User: The target is small ribosomal subunit protein bS6 from Oscillospiraceae.

Target sequence: MAKINENYEAMVIFSQKLDEEGVNALTTKFDDMIKANAENVELNVWGKRKLAYAINYETEGTYVLWSFNSKTEFPAELERVLGITDGVIRFLVTTK

Starting binder: DEEEELFEEVEEKAEEIIELLKERNYDAAEEILDEFSKREFKIFLMMFPFSGRTRKYFYSRYYSGDKEAAVSAIVEAAENAPYFKR

The predicted pose of the binder on its target:
């Protein structure tokens, strides 16, 4: 049986409390994780933008977007790690 | 830039959609929703302070073919969250 891979997109917002080094460290952390578990990985840094609905008084966040192809089991693990990582304030992982 | 225009457009439409839903003008809200690309709807969802699980639930519900009901639920959930009080 052929393996079933699917195209995914992860949209992530990093906290405004992070300085440039902190944003870069988290971006590299997740880029490494995704590249270790997926193919055709594209990273797009959309930059700092205002948040319409503040969380914990954060009014801005850094948007980063990944596109990748992986097994269906990987998105759940990515979501788990995103959900427990300090500095990640919002995320959405979906099929593309 | 192109991303800035995308965010501004989504934010404008989101304000209008939310107001129309509060007025129960579901037909007008659905017309604006039909203009959203997949990327625009994801940006719309990212505007709300949901968990990733909740956000993915709303994304799935929207694309199951009941767009107005999904967005109404999004707005209701957002209004009941502590993040909205002033």
């Amino acid at each position: 049986m052929a393996k079933i891979n699917e195209n995914y997109e992860a949209m992530v917002i990093f906290s405004q409390k992070l300085d440039e080094e902190g944003v870069n460290a988290l971006t590299t952390k997740f880029d490494d994780m995704i590249k270790a578990n997926a193919e055709n990985v594209e990273l797009n840094v959309w930059g700092k933008r205002k948040l319409a609905y503040a969380i914990n008084y954060e009014t801005e966040g850094t948007y980063v977007l990944w596109s990748f192809n992986s097994k269906t089991e990987f998105p759940a693990e990515l979501e788990r790690v995103l959900g427990i990582t300090d500095g990640v304030i919002r995320f959405l992982v979906t099929t593309k | 830039d192109e991303e800035e225009e995308l965010f501004e457009e989504v934010e404008e439409k989101a304000e209008e959609i939310i107001e129309l839903l509060k007025e129960r003008n579901y037909d007008a809200a659905e017309e604006i929703l039909d203009e959203f690309s997949k990327r625009e709807f994801k940006i719309f969802l990212m505007m709300f302070p949901f968990s990733g699980r909740t956000r993915k639930y709303f994304y799935s519900r929207y694309y199951s073919g009941d767009k107005e009901a999904a967005v109404s639920a999004i707005v209701e959930a957002a209004e009941n969250a502590p993040y909205f009080k002033r």

Nothing here was measured at the bench; all structures and outcomes come from a prediction model.

In the first round, is I18K with M46V and M47A an improvement over the starting design?

Advisor: Yes, a predicted improvement, and all three carry forward. In the binder's first helix, Lys18 packs against target Tyr53, which Ile18 only grazed. In its third helix, Val46 keeps most of methionine's contacts, including target Met11, Ile13, Phe91 and Leu92, while Ala47 retains only target Ala52. Binder Glu11 also gains a salt bridge to target Lys50. Shorter side chains may let the helices settle closer, but no single substitution can be credited.

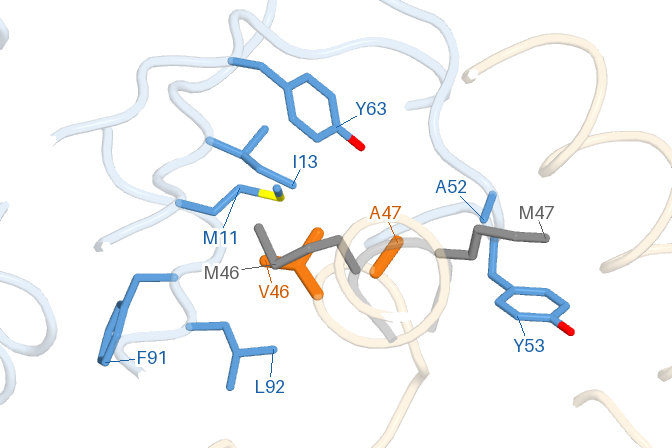
M46V and M47A near target Met11, Ile13 and Ala52, with old side chains gray, new ones orange and target residues blue. Here and below, any dashes link polar atoms that lie close in one sampled model; the text goes by what most predictions agree on, which may be fewer bonds.

User: Does R39L outperform the best design so far?

Advisor: No, it is predicted to underperform. Leucine at this third-helix position still touches target Trp46 but cannot replace arginine's salt bridge to target Glu9, the likely cost.

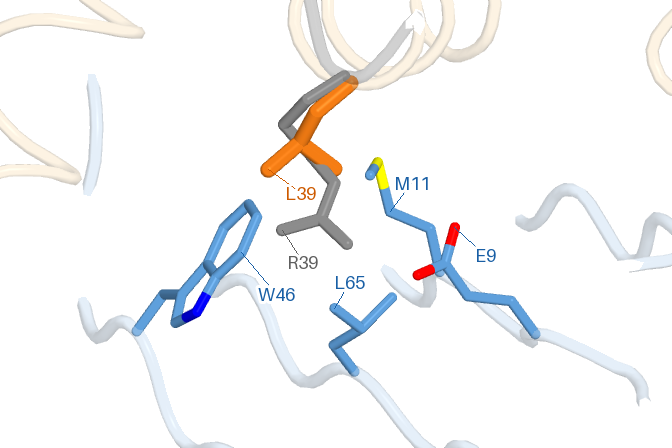
R39L beside target Glu9 and Trp46.

User: Would E3F, I43Y and R55M be worth keeping?

Advisor: No, predicted binding declines sharply. Binder Phe3 still meets target Trp46, and Met55 removes a positive charge near target Arg90. However, Tyr43 trades target Trp46 for Tyr63, and the first helix loses salt bridges to target Arg49 and Lys50. The added bulk may displace that helix.

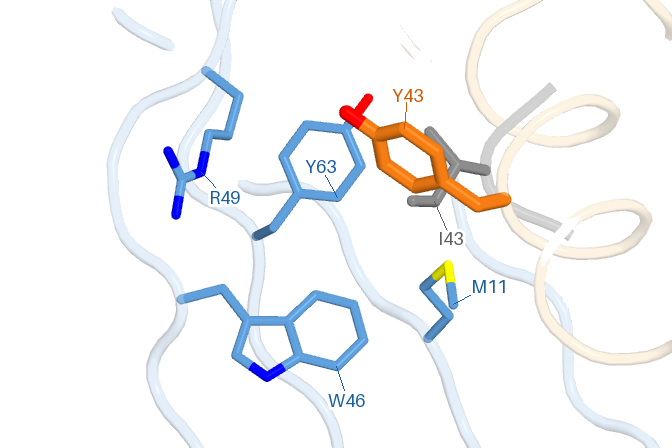
I43Y among target Met11, Trp46 and Tyr63.

User: Are D1F, F7W and F84Y an improvement?

Advisor: No, they are a large step backward in the prediction. The binder's N-terminal Phe1 gives up aspartate's salt bridge to target Arg49. Nearby, Trp7 reaches target Met11 but leaves Arg49, and in the binder's tail Tyr84 loses target Tyr53. Any of these could contribute.

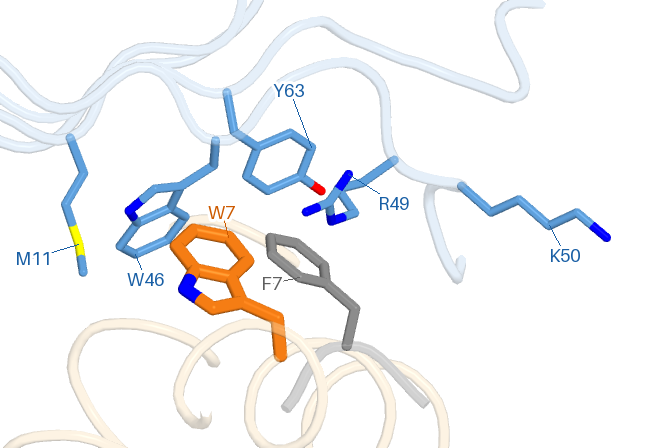
F7W near target Met11, Trp46, Arg49 and Tyr63.

User: Does the variant with E3Q, I43L and Y59H do better?

Advisor: No, it is predicted to underperform badly. Binder Gln3, Leu43 and His59 keep their predecessors' contacts, the latter two adding target Tyr63 and Leu92 respectively. Yet binder Asp1 loses its salt bridge, and Val46 its backbone hydrogen bond to target Arg90, suggesting a subtly shifted fit.

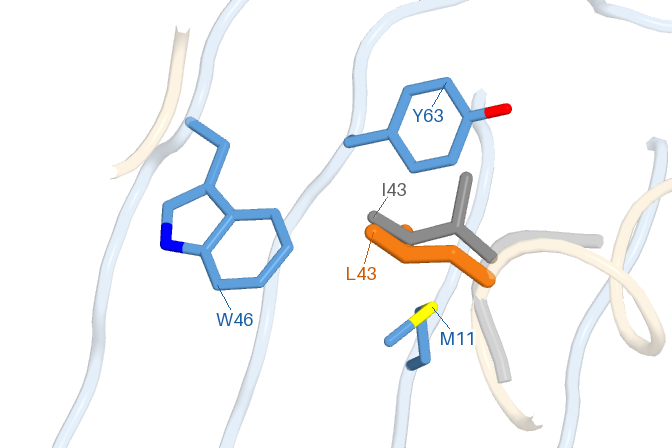
I43L beside target Met11, Trp46 and Tyr63.

User: If D1G, E4W and F7R were adopted, would they help?

Advisor: No, predicted binding falls steeply, and the model cannot place the binder reliably. Binder Asp1 and Glu4 both paired with target Arg49, and Phe7 lay against it, Trp46 and Tyr63. Removing two acids and adding a positive charge plausibly spoils that patch.

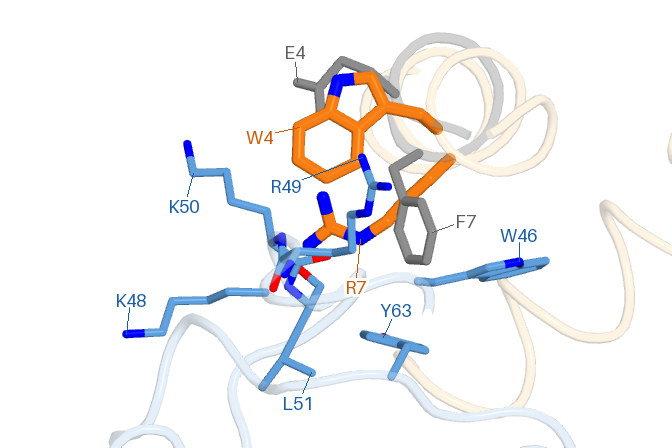
F7R and E4W, laid onto the earlier design's pose, near target Trp46 and Arg49.

User: Do E11D, R39F and Y83W improve on the best design so far?

Advisor: No, the model makes this a major step backward. The shorter binder Asp11 loses the salt bridge to target Lys50, Phe39 exchanges target Glu9 and Trp46 for Met11, and Trp83 in the tail finds no stable partner. Losing Glu9 echoes R39L, though it may be only part of the cause.

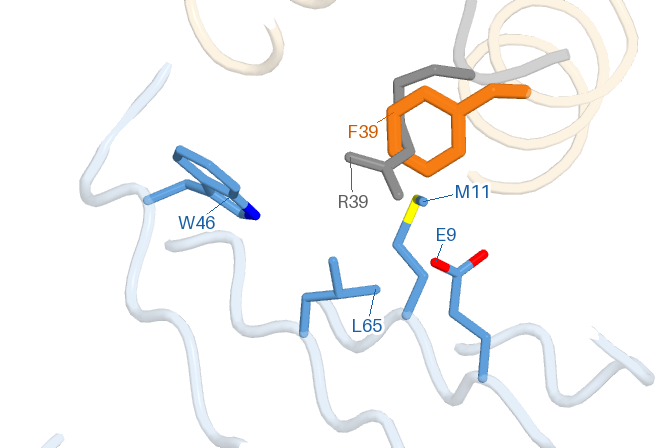
R39F near target Glu9, Met11 and Trp46.

User: Does combining E4Y, F44L and Y83F outperform it?

Advisor: No, it falls far short in the prediction. Binder Tyr4 lies against target Arg49 without glutamate's charge pairing, Leu44 in the third helix loses target Tyr53, and Phe83 makes no lasting contact. Binder Asp1 also leaves Arg49, so that charge loses both acidic partners.

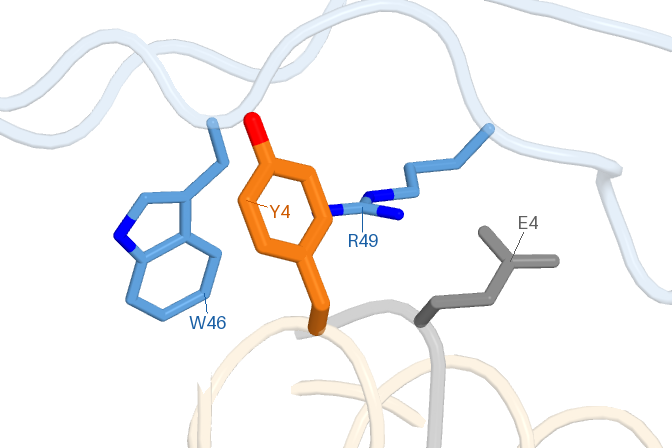
E4Y beside target Trp46 and Arg49.

User: Would K42Y, A47Y and F84M be worth adopting?

Advisor: No, computed binding declines greatly. In the binder's third helix, Tyr42 packs broadly but loses lysine's salt bridge to target Glu9 and hydrogen bond to Thr94. Binder Tyr47 spreads across target Lys50 to Ala52, and Met84 still touches Tyr53. The extra packing apparently cannot offset lost polar contacts, including some from the first helix.

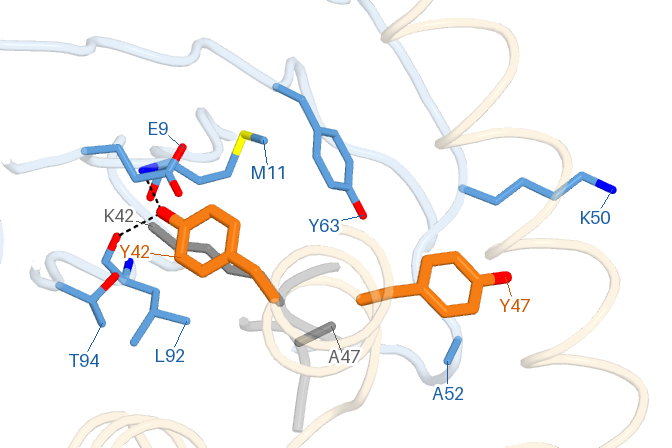
K42Y and A47Y near target Glu9, Lys50, Ala52 and Thr94.

User: Are F7W, A47F and K56L an improvement?

Advisor: No, they are a large predicted setback, with no trustworthy binding arrangement. Binder positions 7 and 47 grow bulkier, and leucine cannot reproduce the salt bridge from fourth-helix Lys56 to target Glu79. Crowding and lost charge pairing are possible causes.

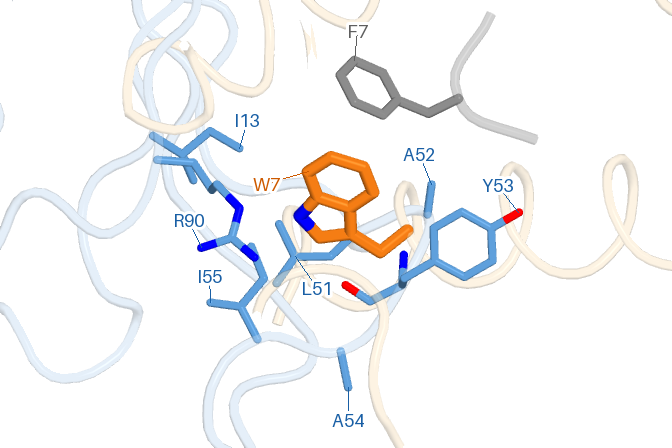
F7W, laid onto the earlier design's pose, with target Leu51 to Ile55 and Arg90.

User: Does the F7Y, I43V and V46I variant come out ahead?

Advisor: No, it is predicted to trail far behind. Binder Tyr7 hydrogen-bonds to target Tyr63 and the Lys50 backbone but leaves Trp46. Binder Val43 loses target Met11, and Ile46 loses Leu92. Even conservative substitutions, taken together, seem to upset this hydrophobic fit.

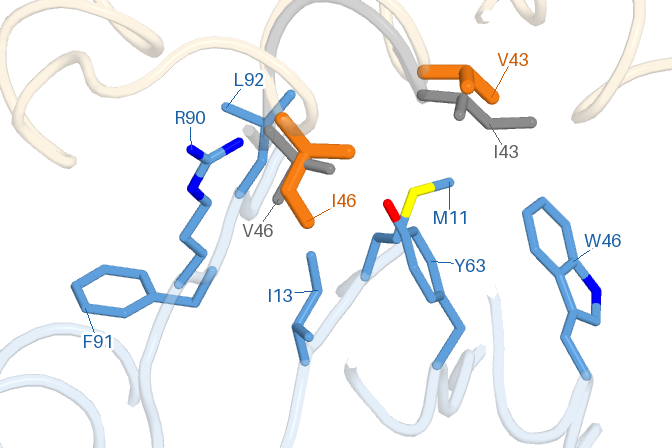
V46I and I43V near target Met11, Trp46 and Leu92.

User: Would F48Y alone be worth keeping?

Advisor: No, predicted binding drops sharply. This residue, in the loop after the binder's third helix, moves from target Tyr53 to Ala52, and salt bridges to target Arg49 and Lys50 disappear. The added hydroxyl may fit poorly enough to shift the binder.

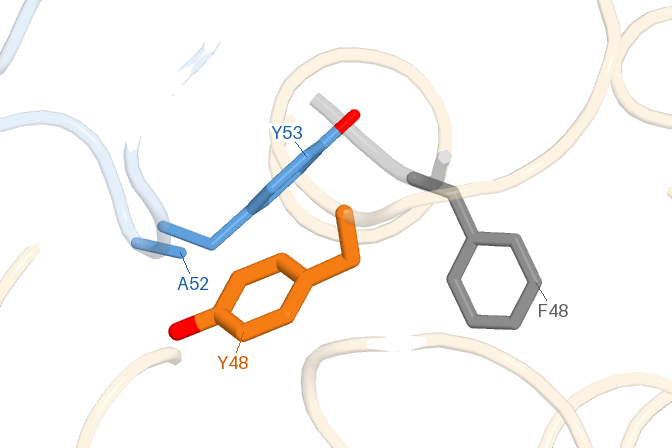
F48Y beside target Ala52 and Tyr53.

User: Is E3L an improvement?

Advisor: No, it is a predicted step backward. Leucine touches target Trp46 as glutamate did, but binder Asp1's salt bridge and Val46's backbone hydrogen bond are lost. Glutamate may suit the neighborhood of positive target Arg49, though the direct contact explains little.

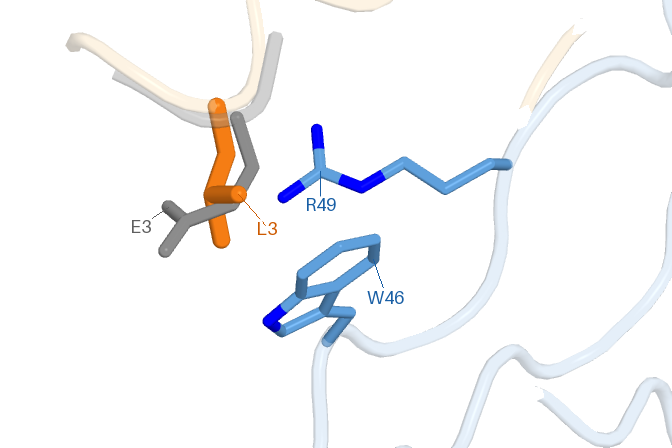
E3L near target Trp46 and Arg49.

User: Does R55T outperform the best design so far?

Advisor: No, it underperforms in the model. Threonine in the fourth helix removes a like charge near target Arg90 but only brushes Leu92. Relieving that apparent repulsion is not enough, and the contacts leave the decline unexplained.

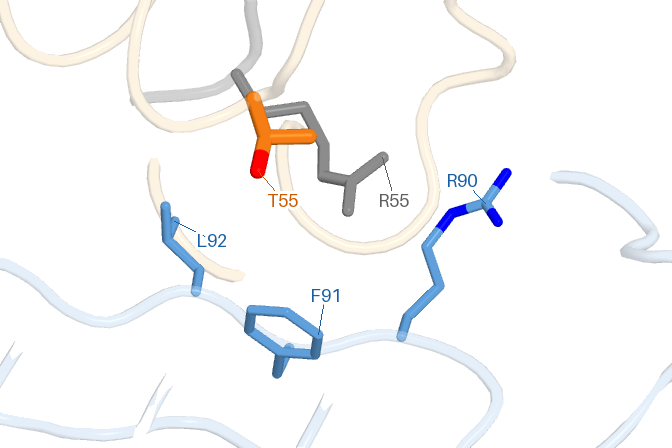
R55T near target Arg90, Phe91 and Leu92.

User: If F48G were adopted, would it help?

Advisor: No, predicted binding declines. Glycine has no side chain to pack against target Tyr53 and may loosen the binder's loop. As with F48Y, losing that aromatic contact accompanies a poorer result.

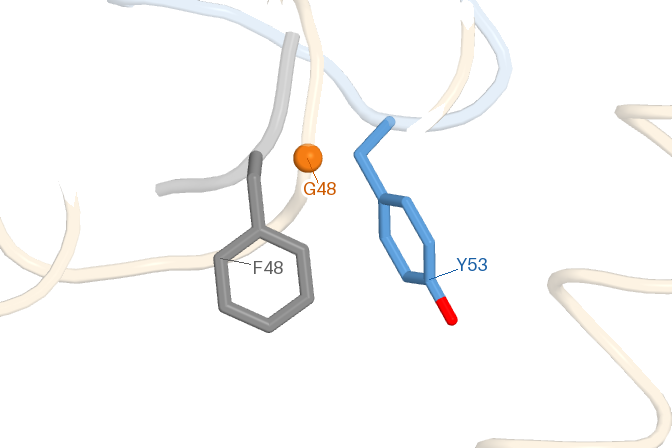
F48G beside target Tyr53.

User: Is E11N an improvement?

Advisor: Yes, it is a predicted improvement and joins the best design so far. The first helix gives up its salt bridge to target Lys50, but asparagine hydrogen-bonds to the backbone of Lys50 and Ala52. Its amide can both donate and accept hydrogen bonds, whereas the similarly sized aspartate only accepts, which may explain the fit. Binder Phe48 also gains a backbone hydrogen bond to target Arg90.

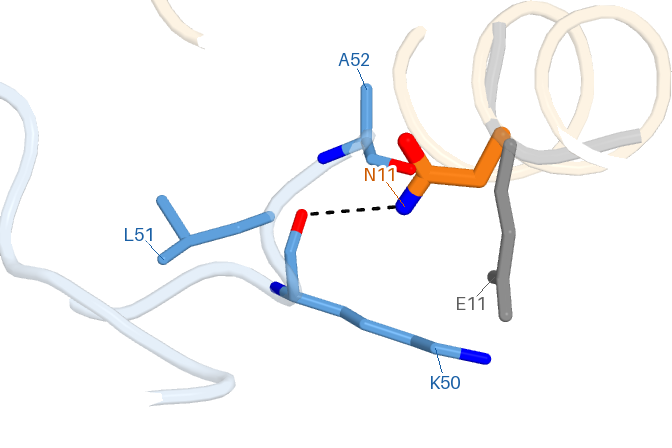
E11N beside target Lys50, Leu51 and Ala52.

User: Do E3P, E15R and I43T outperform this updated design?

Advisor: No, they are expected to underperform. Binder Pro3 still meets target Trp46, and position 15 has no consistent target contact before or after. The smaller, polar Thr43 scarcely reaches target Met11 and Trp46, so lost hydrophobic packing is a plausible contributor.

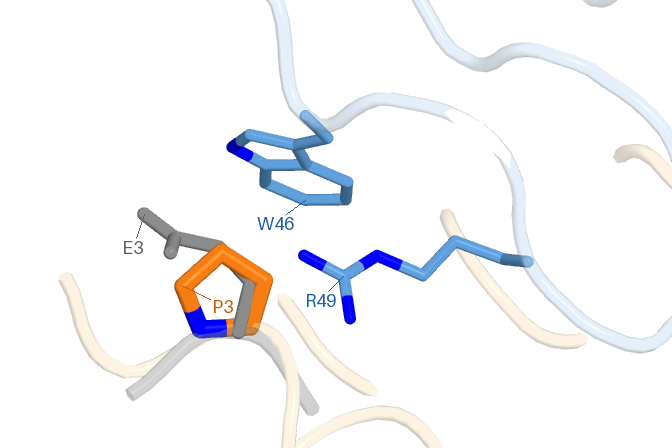
E3P near target Trp46 and Arg49.

User: Would Y63R in the binder be worth keeping?

Advisor: Not especially; predicted binding barely changes, so it is left out. The fourth-helix tyrosine had no stable target contact, while arginine pairs with target Glu79, packs against Tyr8, Pro75 and Thr94, and hydrogen-bonds to Thr95. Why these additions bring no gain is unclear.

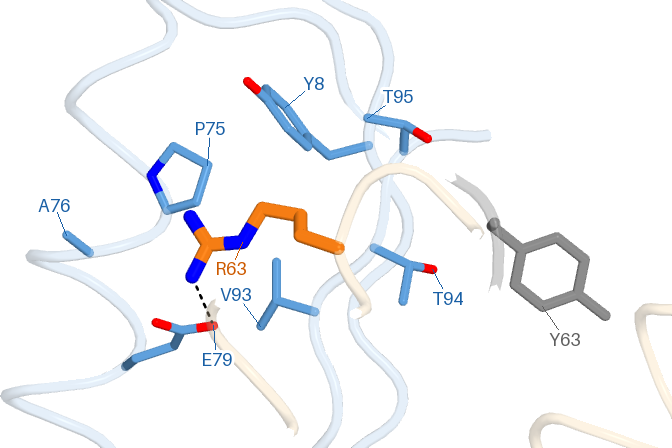
Y63R, with the old binder laid onto the new pose, near target Glu79, Thr94 and Thr95.

User: Is F48N an improvement?

Advisor: No, it is a step backward in the prediction. Asparagine keeps the backbone hydrogen bond to target Arg90 but loses Tyr53, and binder Lys56 parts from target Glu79. Like the other replacements here, it suggests that phenylalanine's packing matters.

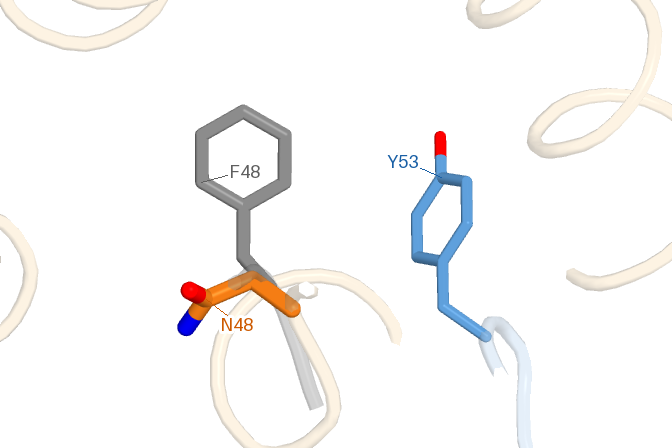
F48N beside target Tyr53.

User: Which design is best overall, and what does this target want?

Advisor: The best carries E11N, I18K, M46V and M47A. It is predicted to bind far better than the start, with a confidently modelled interface.

Final sequence: DEEEELFEEVNEKAEEIKELLKERNYDAAEEILDEFSKREFKIFLVAFPFSGRTRKYFYSRYYSGDKEAAVSAIVEAAENAPYFKR

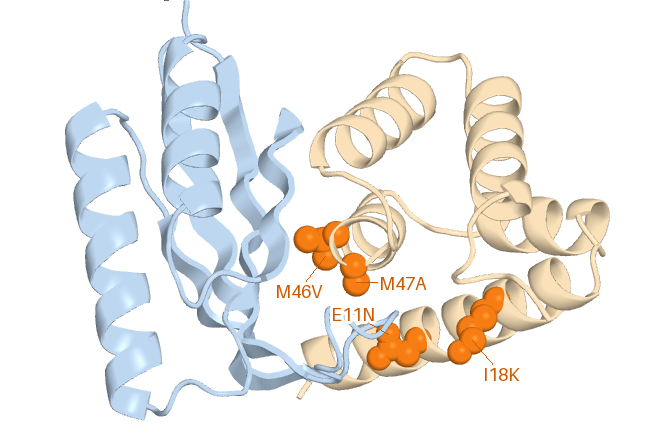
The final complex, target pale blue and binder pale orange, with side chains that differ from the start as orange spheres.

The predictions favor a closely fitted hydrophobic center: binder Phe7 and Ile43 against target Trp46, and Val46 over target Met11, Ile13, Phe91 and Leu92. Small Ala47 is also favored, though it and Val46 arrived together with Lys18. Target Tyr53 is surrounded by binder Lys18, Phe44, Phe48, Tyr83 and Phe84, with the clearest evidence for phenylalanine at 48.

Around that center, they favor acids at binder positions 1 and 4 for target Arg49, Arg39 and Lys42 for target Glu9, and Lys56 for target Glu79. Of these, only Arg39 is tested alone. Single substitutions also support keeping binder Glu3 and Arg55, and using asparagine at 11 to bond with the target's backbone.

The predictions disfavor replacing these charges with hydrophobic side chains, or placing bulkier rings at binder positions 7, 43 and 47, although those rings appear only in combinations. Extra contacts alone do not assure better predicted binding.